# Reading a nanobody interface on ThiS

The target is ThiS, a thiamine biosynthesis protein from a Gemmatimonadota bacterium.

Target sequence: MTPNLIPIFVNGRPLRVTSGRSLAQSLGDHDPDLLALLLGGSIATDARGLPVDADAPVTAGAIYRVQRTARTEESTDA

Starting nanobody: QVQLQESGGGLVQAGGSLRVSCAASGRSISGFFVAWFRQAPGKEREFLAAMSYNGKTRYGDSVRGRFTISRDYAKNSVDLQLDGLRPEDTAVYYCAAVDNGGDGTSPGLSTYWGQGTQVTVSS

Backbone model:
Amino acid sequence: MTPNLIPIFVNGRPLRVTSGRSLAQSLGDHDPDLLALLLGGSIATDARGLPVDADAPVTAGAIYRVQRTARTEESTDA
Amino acid sequence: QVQLQESGGGLVQAGGSLRVSCAASGRSISGFFVAWFRQAPGKEREFLAAMSYNGKTRYGDSVRGRFTISRDYAKNSVDLQLDGLRPEDTAVYYCAAVDNGGDGTSPGLSTYWGQGTQVTVSS
């Protein structure tokens, strides 16, 4: 069976992720540097700026922001 | 369903080394993105190192060149070798793991944390 891919946006970047996965799981596949920030305490928010649960499944078309901090300078090679 | 257990912490003199391990039970560790963090009292959690599903590694700037992350399939663990330890490395060291979702993994908790292991570096 082919997994169903849905679009989401993270920090302005479009990602096509497997339906049913959480934001954390999706970042582990698509942007592991950003996942490290999230696990390190960076806040994920939706388009309205409200905090989201990174373990909750993503929604098709959802817009996420993950706060970047100065302490994770390795993100520059993304 | 999955439990993470850190081990290998202890007391060490400045300049010394320790190896901390993050062992998974219930599933192979290779199905996880694994990251190490530390937190000292009154400070924010600090990212140290991560191992992606494909084995790619990343390090925090404060520990680059001193700490090395590796996978041990026999122990089903992701280990962090701590070399050149300094008193400011004193903290509780935690591992976190995010499973790869697998086929049909239900929504909910996808992130697991260990209980932590204390590392104390005396001057």
């Amino acid at each position: 069976m082919t997994p169903n891919l849905i679009p989401i946006f993270v920090n302005g970047r479009p990602l096509r992720v497997t339906s049913g996965r959480s934001l954390a799981q999706s970042l582990g596949d698509h942007d592991p540097d950003l996942l490290a920030l999230l696990l390190g305490g960076s806040i994920a928010t939706d388009a309205r700026g409200l905090p989201v649960d990174a373990d909750a499944p993503v929604t098709a078309g959802a817009i996420y922001r993950v706060q970047r901090t100065a302490r994770t300078e390795e993100s520059t090679d993304a | 369903q999955v439990q993470l257990q850190e081990s290998g912490g202890g007391l060490v003199q400045a300049g010394g080394s320790l190896r901390v391990s993050c062992a998974a039970s219930g599933r192979s560790i290779s199905g996880f993105f694994v990251a190490w963090f530390r937190q000292a009292p009154g400070k924010e959690r600090e990212f140290l190192a991560a191992m992606s599903y494909n084995g790619k590694t990343r390090y925090g700037d404060s520990v680059r060149g001193r700490f090395t992350i590796s996978r041990d399939y026999a122990k089903n663990s992701v280990d962090l070798q701590l070399d050149g330890l300094r008193p400011e490395d004193t903290a509780v060291y935690y591992c976190a793991a995010v499973d790869n979702g697998g086929d049909g993994t239900s929504p909910g908790l996808s992130t697991y944390w260990g209980q932590g292991t204390q590392v104390t570096v005396s001057s």

The site combines a helical surface, including target L35 and L39, with loops carrying target R21, S22 and D55. Numbering runs sequentially along each chain, and residues belong to the binder unless marked as the target's. All structures and binding effects are computed estimates, untested by experiment.

Each mutant is built on and compared with the template, the best design so far.

## CDR3 and its partners in CDR1 and CDR2

Q: Would G101Y+T111V, both in CDR3, make binding worse or better?

A: Neither, by prediction, so the template stays. V111 trades threonine's side-chain hydrogen bond to target D55 for a backbone bond and packing on target L39 and D55, perhaps an even exchange. Y101 finds no steady partner.

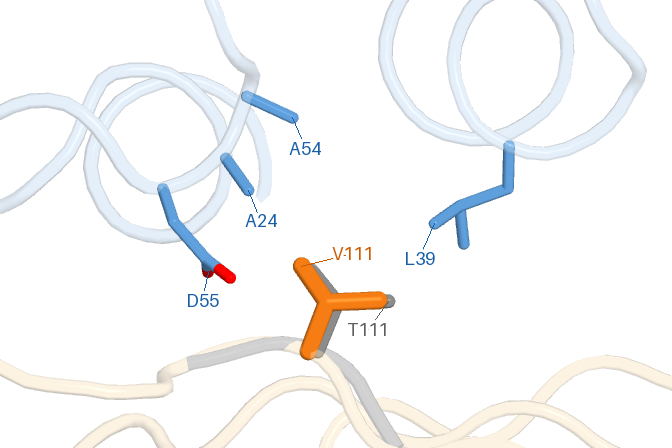
T111V near target L39 and D55, with the old side chain gray, the new one orange and target residues blue. These views use one predicted model apiece and draw its polar contacts as dashes; the text counts only contacts that most of the models share.

Q: Would R58A+Y59K+V98Y+D99G disrupt binding?

A: Yes, severely in the model, which cannot place the binder reliably. Alanine cannot keep CDR2 R58's salt bridge to target D33. In CDR3, tyrosine may crowd V98's seat against target A24, Q25, L35 and L39, while D99's bond to target Q25 is also at risk.

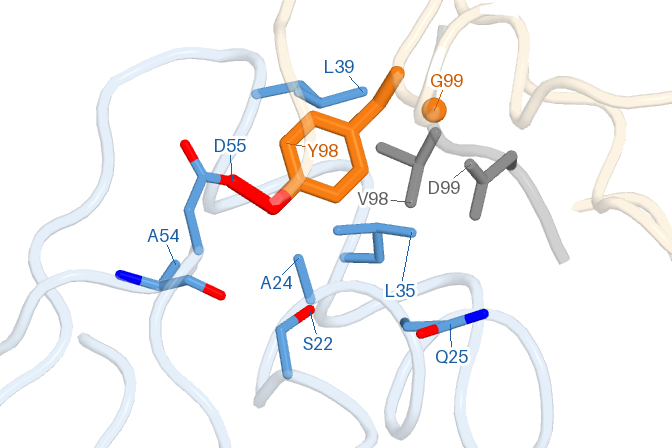
V98Y and D99G near target A24, Q25, L35 and L39.

Q: Is F33Y+R58K+G108S+S110N favourable or unfavourable?

A: Favourable, as predicted, and it becomes the template. In a shifted pose, CDR1's Y33 keeps phenylalanine's packing on target P32, L35 and L39 and adds a hydrogen bond to that proline's backbone. K58 preserves the salt bridge, and S108 gains a backbone bond to target Q25. These may outweigh N110's loss of serine's bonds to target S22 and D55.

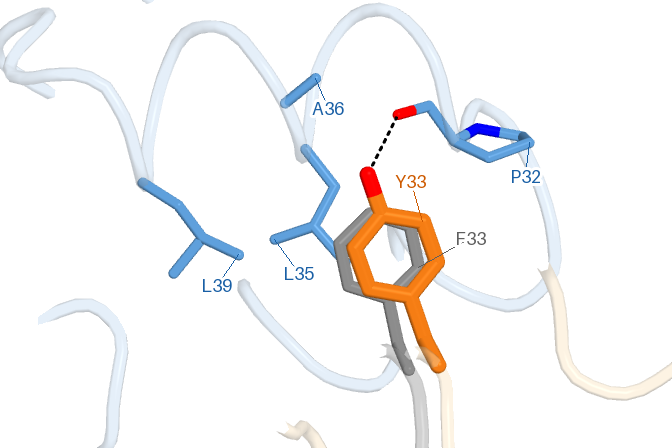
F33Y beside target P32, L35 and L39.

Q: Hypothetically, would G101Y+N110S+T111V weaken or strengthen binding?

A: It is predicted to weaken it. S110 recovers its bonds and V111 packs on target L39, but S108 loses target Q25, and L109 leaves target R21 and P57. Gains in one part of CDR3 may cost contacts in another.

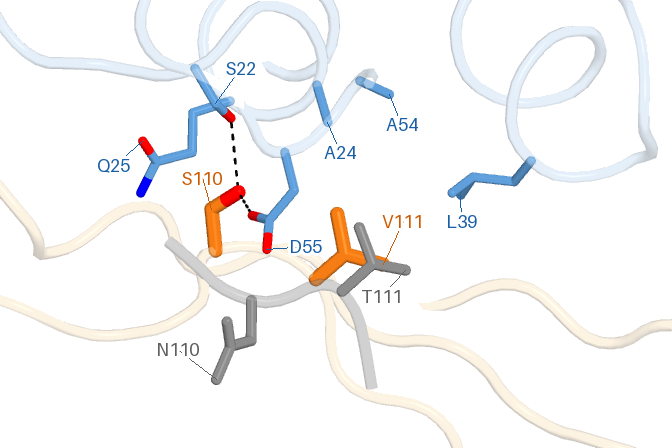
T111V and N110S near target S22, Q25, L39 and D55.

Q: Would F32W+G102R+N110S disrupt binding?

A: No, predicted binding improves, making this the template. S110 again bonds to target S22 and D55, and the pose shifts, bringing Y53 back against target G28 while Y33 and S108 lose their new bonds. CDR1's W32 has no steady contact and CDR3's R102 only grazes target R21. Serine may help, but the previous mutant shows it is no guarantee.

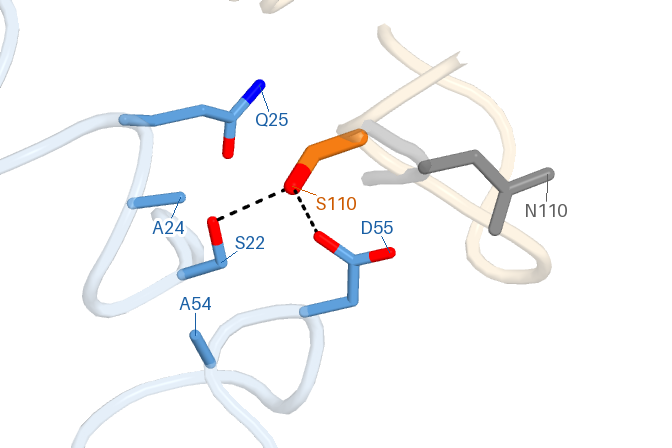
N110S beside target S22, Q25 and D55.

## The helical face and its edges

Q: Is Y53H+S110Y favourable or unfavourable?

A: Strongly unfavourable in the model, with no dependable pose. Histidine may cover target G28 and D29 less well than CDR2's tyrosine, and a ring at 110 may not fit where serine bonds.

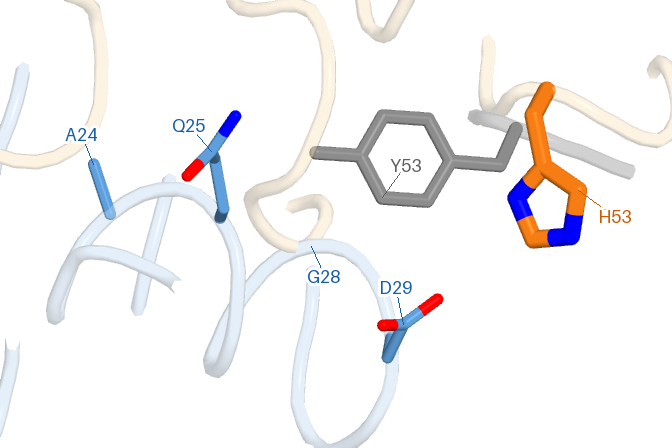
Y53H, overlaid on the template's pose, near target G28 and D29.

Q: Would Y33F+Y53N+R102Q+S110H make binding worse or better?

A: Worse, by prediction. F33 still packs, but N53 replaces packing on target G28 and D29 with hydrogen bonds, H110 loses serine's bonds, and Q102 touches nothing steadily. Exposed hydrogen bonds compete with water, so they may poorly repay lost packing.

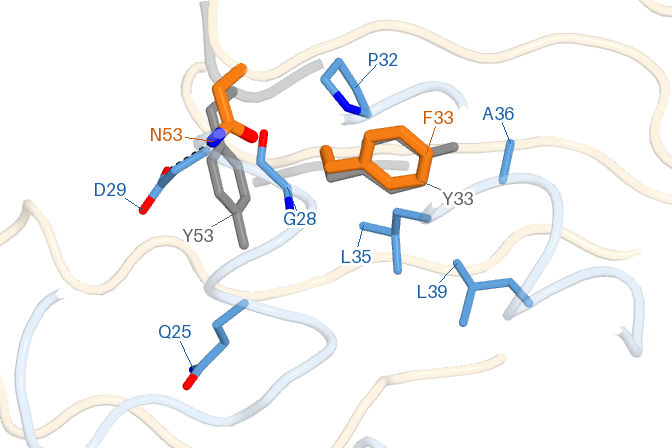
Y33F and Y53N near target G28, D29, P32 and L35.

Q: Would Y33L+L109W disrupt binding?

A: Yes, predicted binding falls sharply and no convincing pose emerges. Leucine lacks the broad ring that covers target P32, L35 and L39. Tryptophan also adds bulk in CDR3, where L109 only brushes target D55, so either could be responsible.

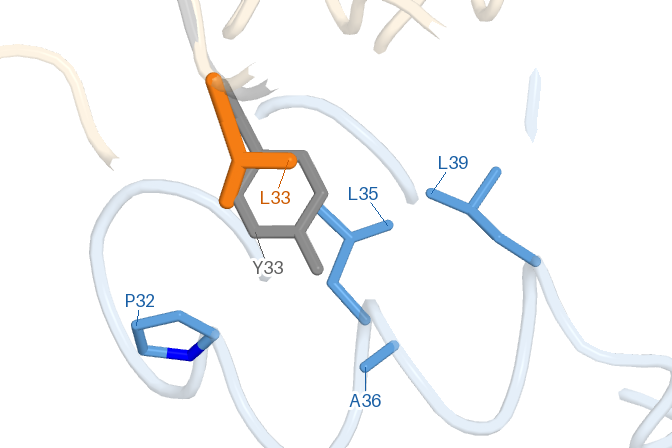
Y33L, overlaid on the template's pose, near target P32, L35 and L39.

Q: Is W32F+K58R+G104P+L109W favourable or unfavourable?

A: Very unfavourable, as modelled. R58 keeps the salt bridge, and the other mutated residues make no steady contact. The pose shifts, costing framework R45 its packing on target G40 and T111 its backbone bond to target D55, though R102 pairs with target D29. Proline or tryptophan may reshape CDR3.

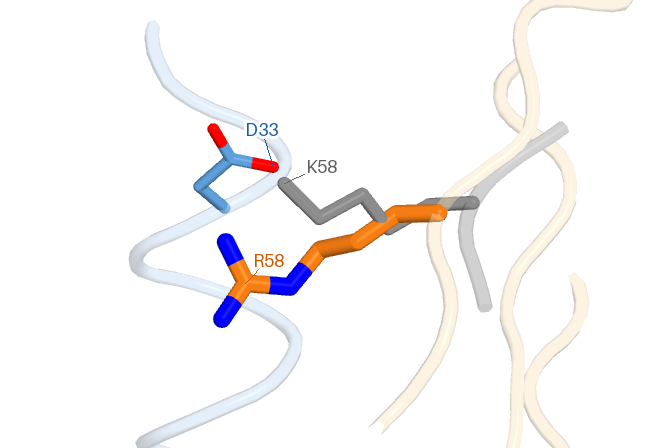
K58R beside target D33.

Q: Hypothetically, would K58R+N100E+T105S weaken or strengthen binding?

A: Weaker binding is expected. R58 still pairs with target D33, CDR3's E100 turns a glancing contact into a backbone bond with target R21, and S105 stays off the target. These contacts do not explain the decline.

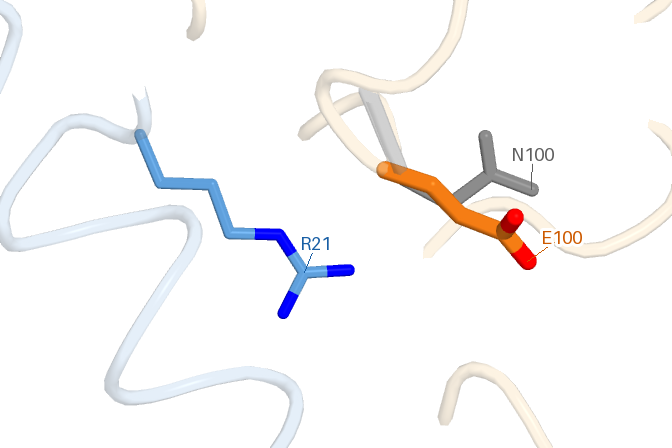
N100E beside target R21.

## Around target A24 and Q25

Q: Would S52E+V98L+R102K+T111S disrupt binding?

A: Yes, heavily in the prediction. L98 and S111 keep their predecessors' contacts, K102 pairs with target D29, and CDR2's E52 packs on target P32 near the like-charged target D33. However, the pose shifts and S110 loses its hold on target S22, Q25 and D55. The larger leucine may be displacing the loop.

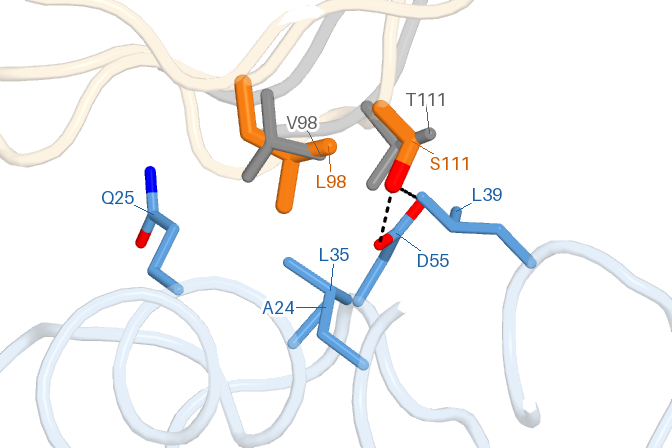
V98L and T111S near target A24, Q25, L35 and D55.

Q: Is V98W+G101K+L109I+T111I favourable or unfavourable?

A: Markedly unfavourable by prediction, without a reliable pose. Tryptophan may overfill valine's space, isoleucine lacks T111's hydroxyl for target D55, and K101 puts positive charge where glycine's backbone bonds to target R21.

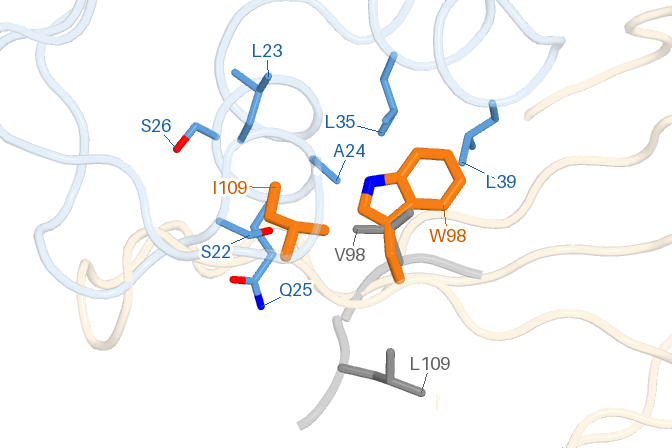
V98W and L109I, overlaid on the template's pose, near target A24, Q25 and L35.

Q: Would Y33H+V98I+T111A make binding worse or better?

A: Far worse in the model, which finds no trustworthy placement. Histidine makes the ring against target L35 and L39 more polar, isoleucine enlarges position 98, and alanine removes the hydroxyl bonding to target D55. Their effects cannot be separated.

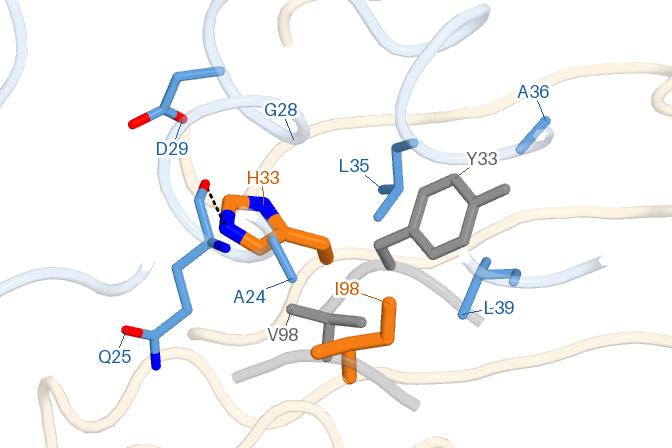
Y33H and V98I near target A24, L35 and L39.

Q: Would Y53N+D99T+N100W disrupt binding?

A: Yes, predicted binding drops steeply and the pose is uncertain. Asparagine again removes the large side chain over target G28 and D29. D99 bonds to target Q25 through its backbone, which branched threonine and a bulky neighbouring tryptophan might distort.

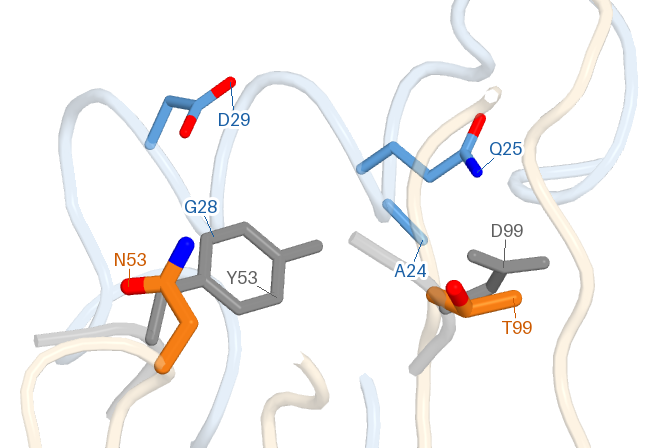
Y53N and D99T, overlaid on the template's pose, near target Q25, G28 and D29.

Q: Is D99Y+S110G favourable or unfavourable?

A: Unfavourable, according to the model. Y99 keeps the backbone bond to target Q25, but glycine gives up serine's bonds to target S22 and D55. That loss is the likelier cause, despite S108 and L109 regaining contacts.

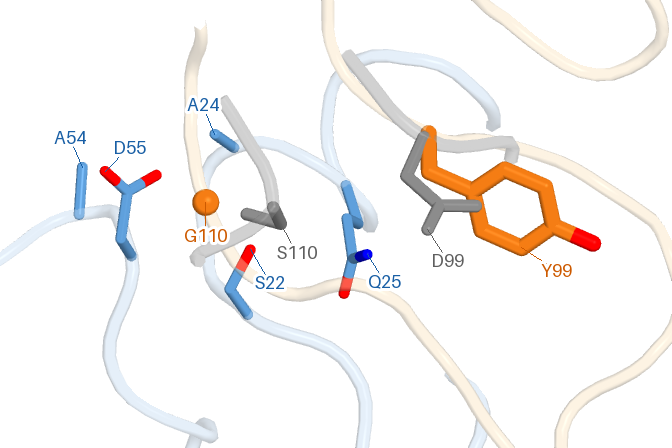
S110G and D99Y near target S22, Q25 and D55.

## Around target P32

Q: Hypothetically, would Y33A+S52D+L109R weaken or strengthen binding?

A: It is predicted to weaken it greatly. Alanine barely reaches target L35, abandoning tyrosine's broad hydrophobic contact, and the pose shifts. D52 packs on target P32 and R109 merely skims target D55, apparently too little to compensate.

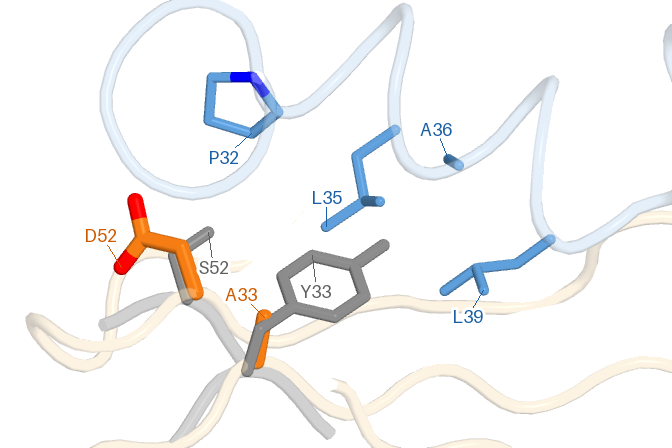
Y33A and S52D near target P32, L35 and L39.

Q: Would S52E+Y53I disrupt binding?

A: No, it enhances predicted binding and becomes the template. I53 keeps the packing on target G28 and D29, so a ring seems unnecessary there. E52 packs on target P32, which serine hardly reaches. That fit may outweigh like charges between E52 and target D33, and between R102 and target R21, though neither mutation is tested alone.

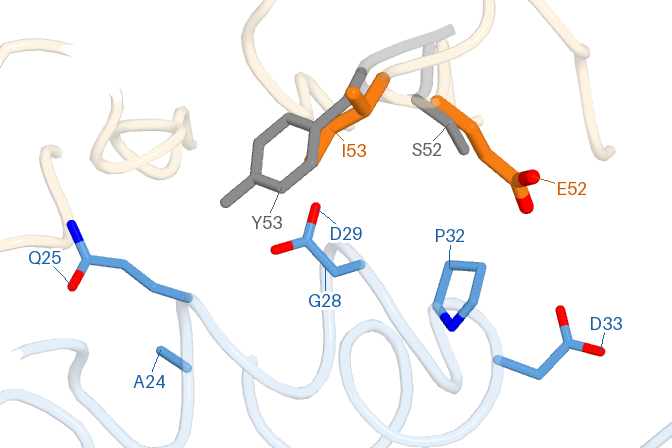
Y53I and S52E near target G28, D29, P32 and D33.

## What the target asks of a binder

The last template is the best overall, with a confidently modelled interface and far better predicted binding than the start. It carries F32W+F33Y+S52E+Y53I+R58K+G102R+G108S.

Final sequence: QVQLQESGGGLVQAGGSLRVSCAASGRSISGWYVAWFRQAPGKEREFLAAMEINGKTKYGDSVRGRFTISRDYAKNSVDLQLDGLRPEDTAVYYCAAVDNGRDGTSPSLSTYWGQGTQVTVSS

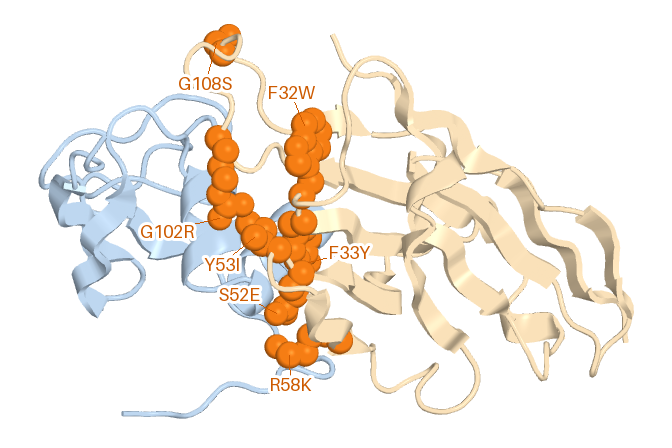
The final complex, with target pale blue, binder pale orange and side chains changed from the start as orange spheres.

The predictions favour a hydrophobic centre: tyrosine or phenylalanine at 33 over target P32, L35 and L39, and compact valine at 98 against target A24, Q25 and L35. Framework F37, R45, F47 and W113, never varied, add contacts along target A36, L39 and G40.

At the edges, they favour isoleucine or tyrosine packing at 53, glutamate at 52 when paired with I53, and a positive residue at 58 for target D33, with lysine in the best design. In CDR3, serine at 110 and threonine at 111 supply hydroxyls for the target's S22 and D55 loops.

Since mutations always come in groups, the warnings are inferences: avoid enlarging 98, losing the six-membered ring at 33, placing smaller polar residues at 53, or putting tryptophan at 109. Every mutant that does so has poorer predicted binding.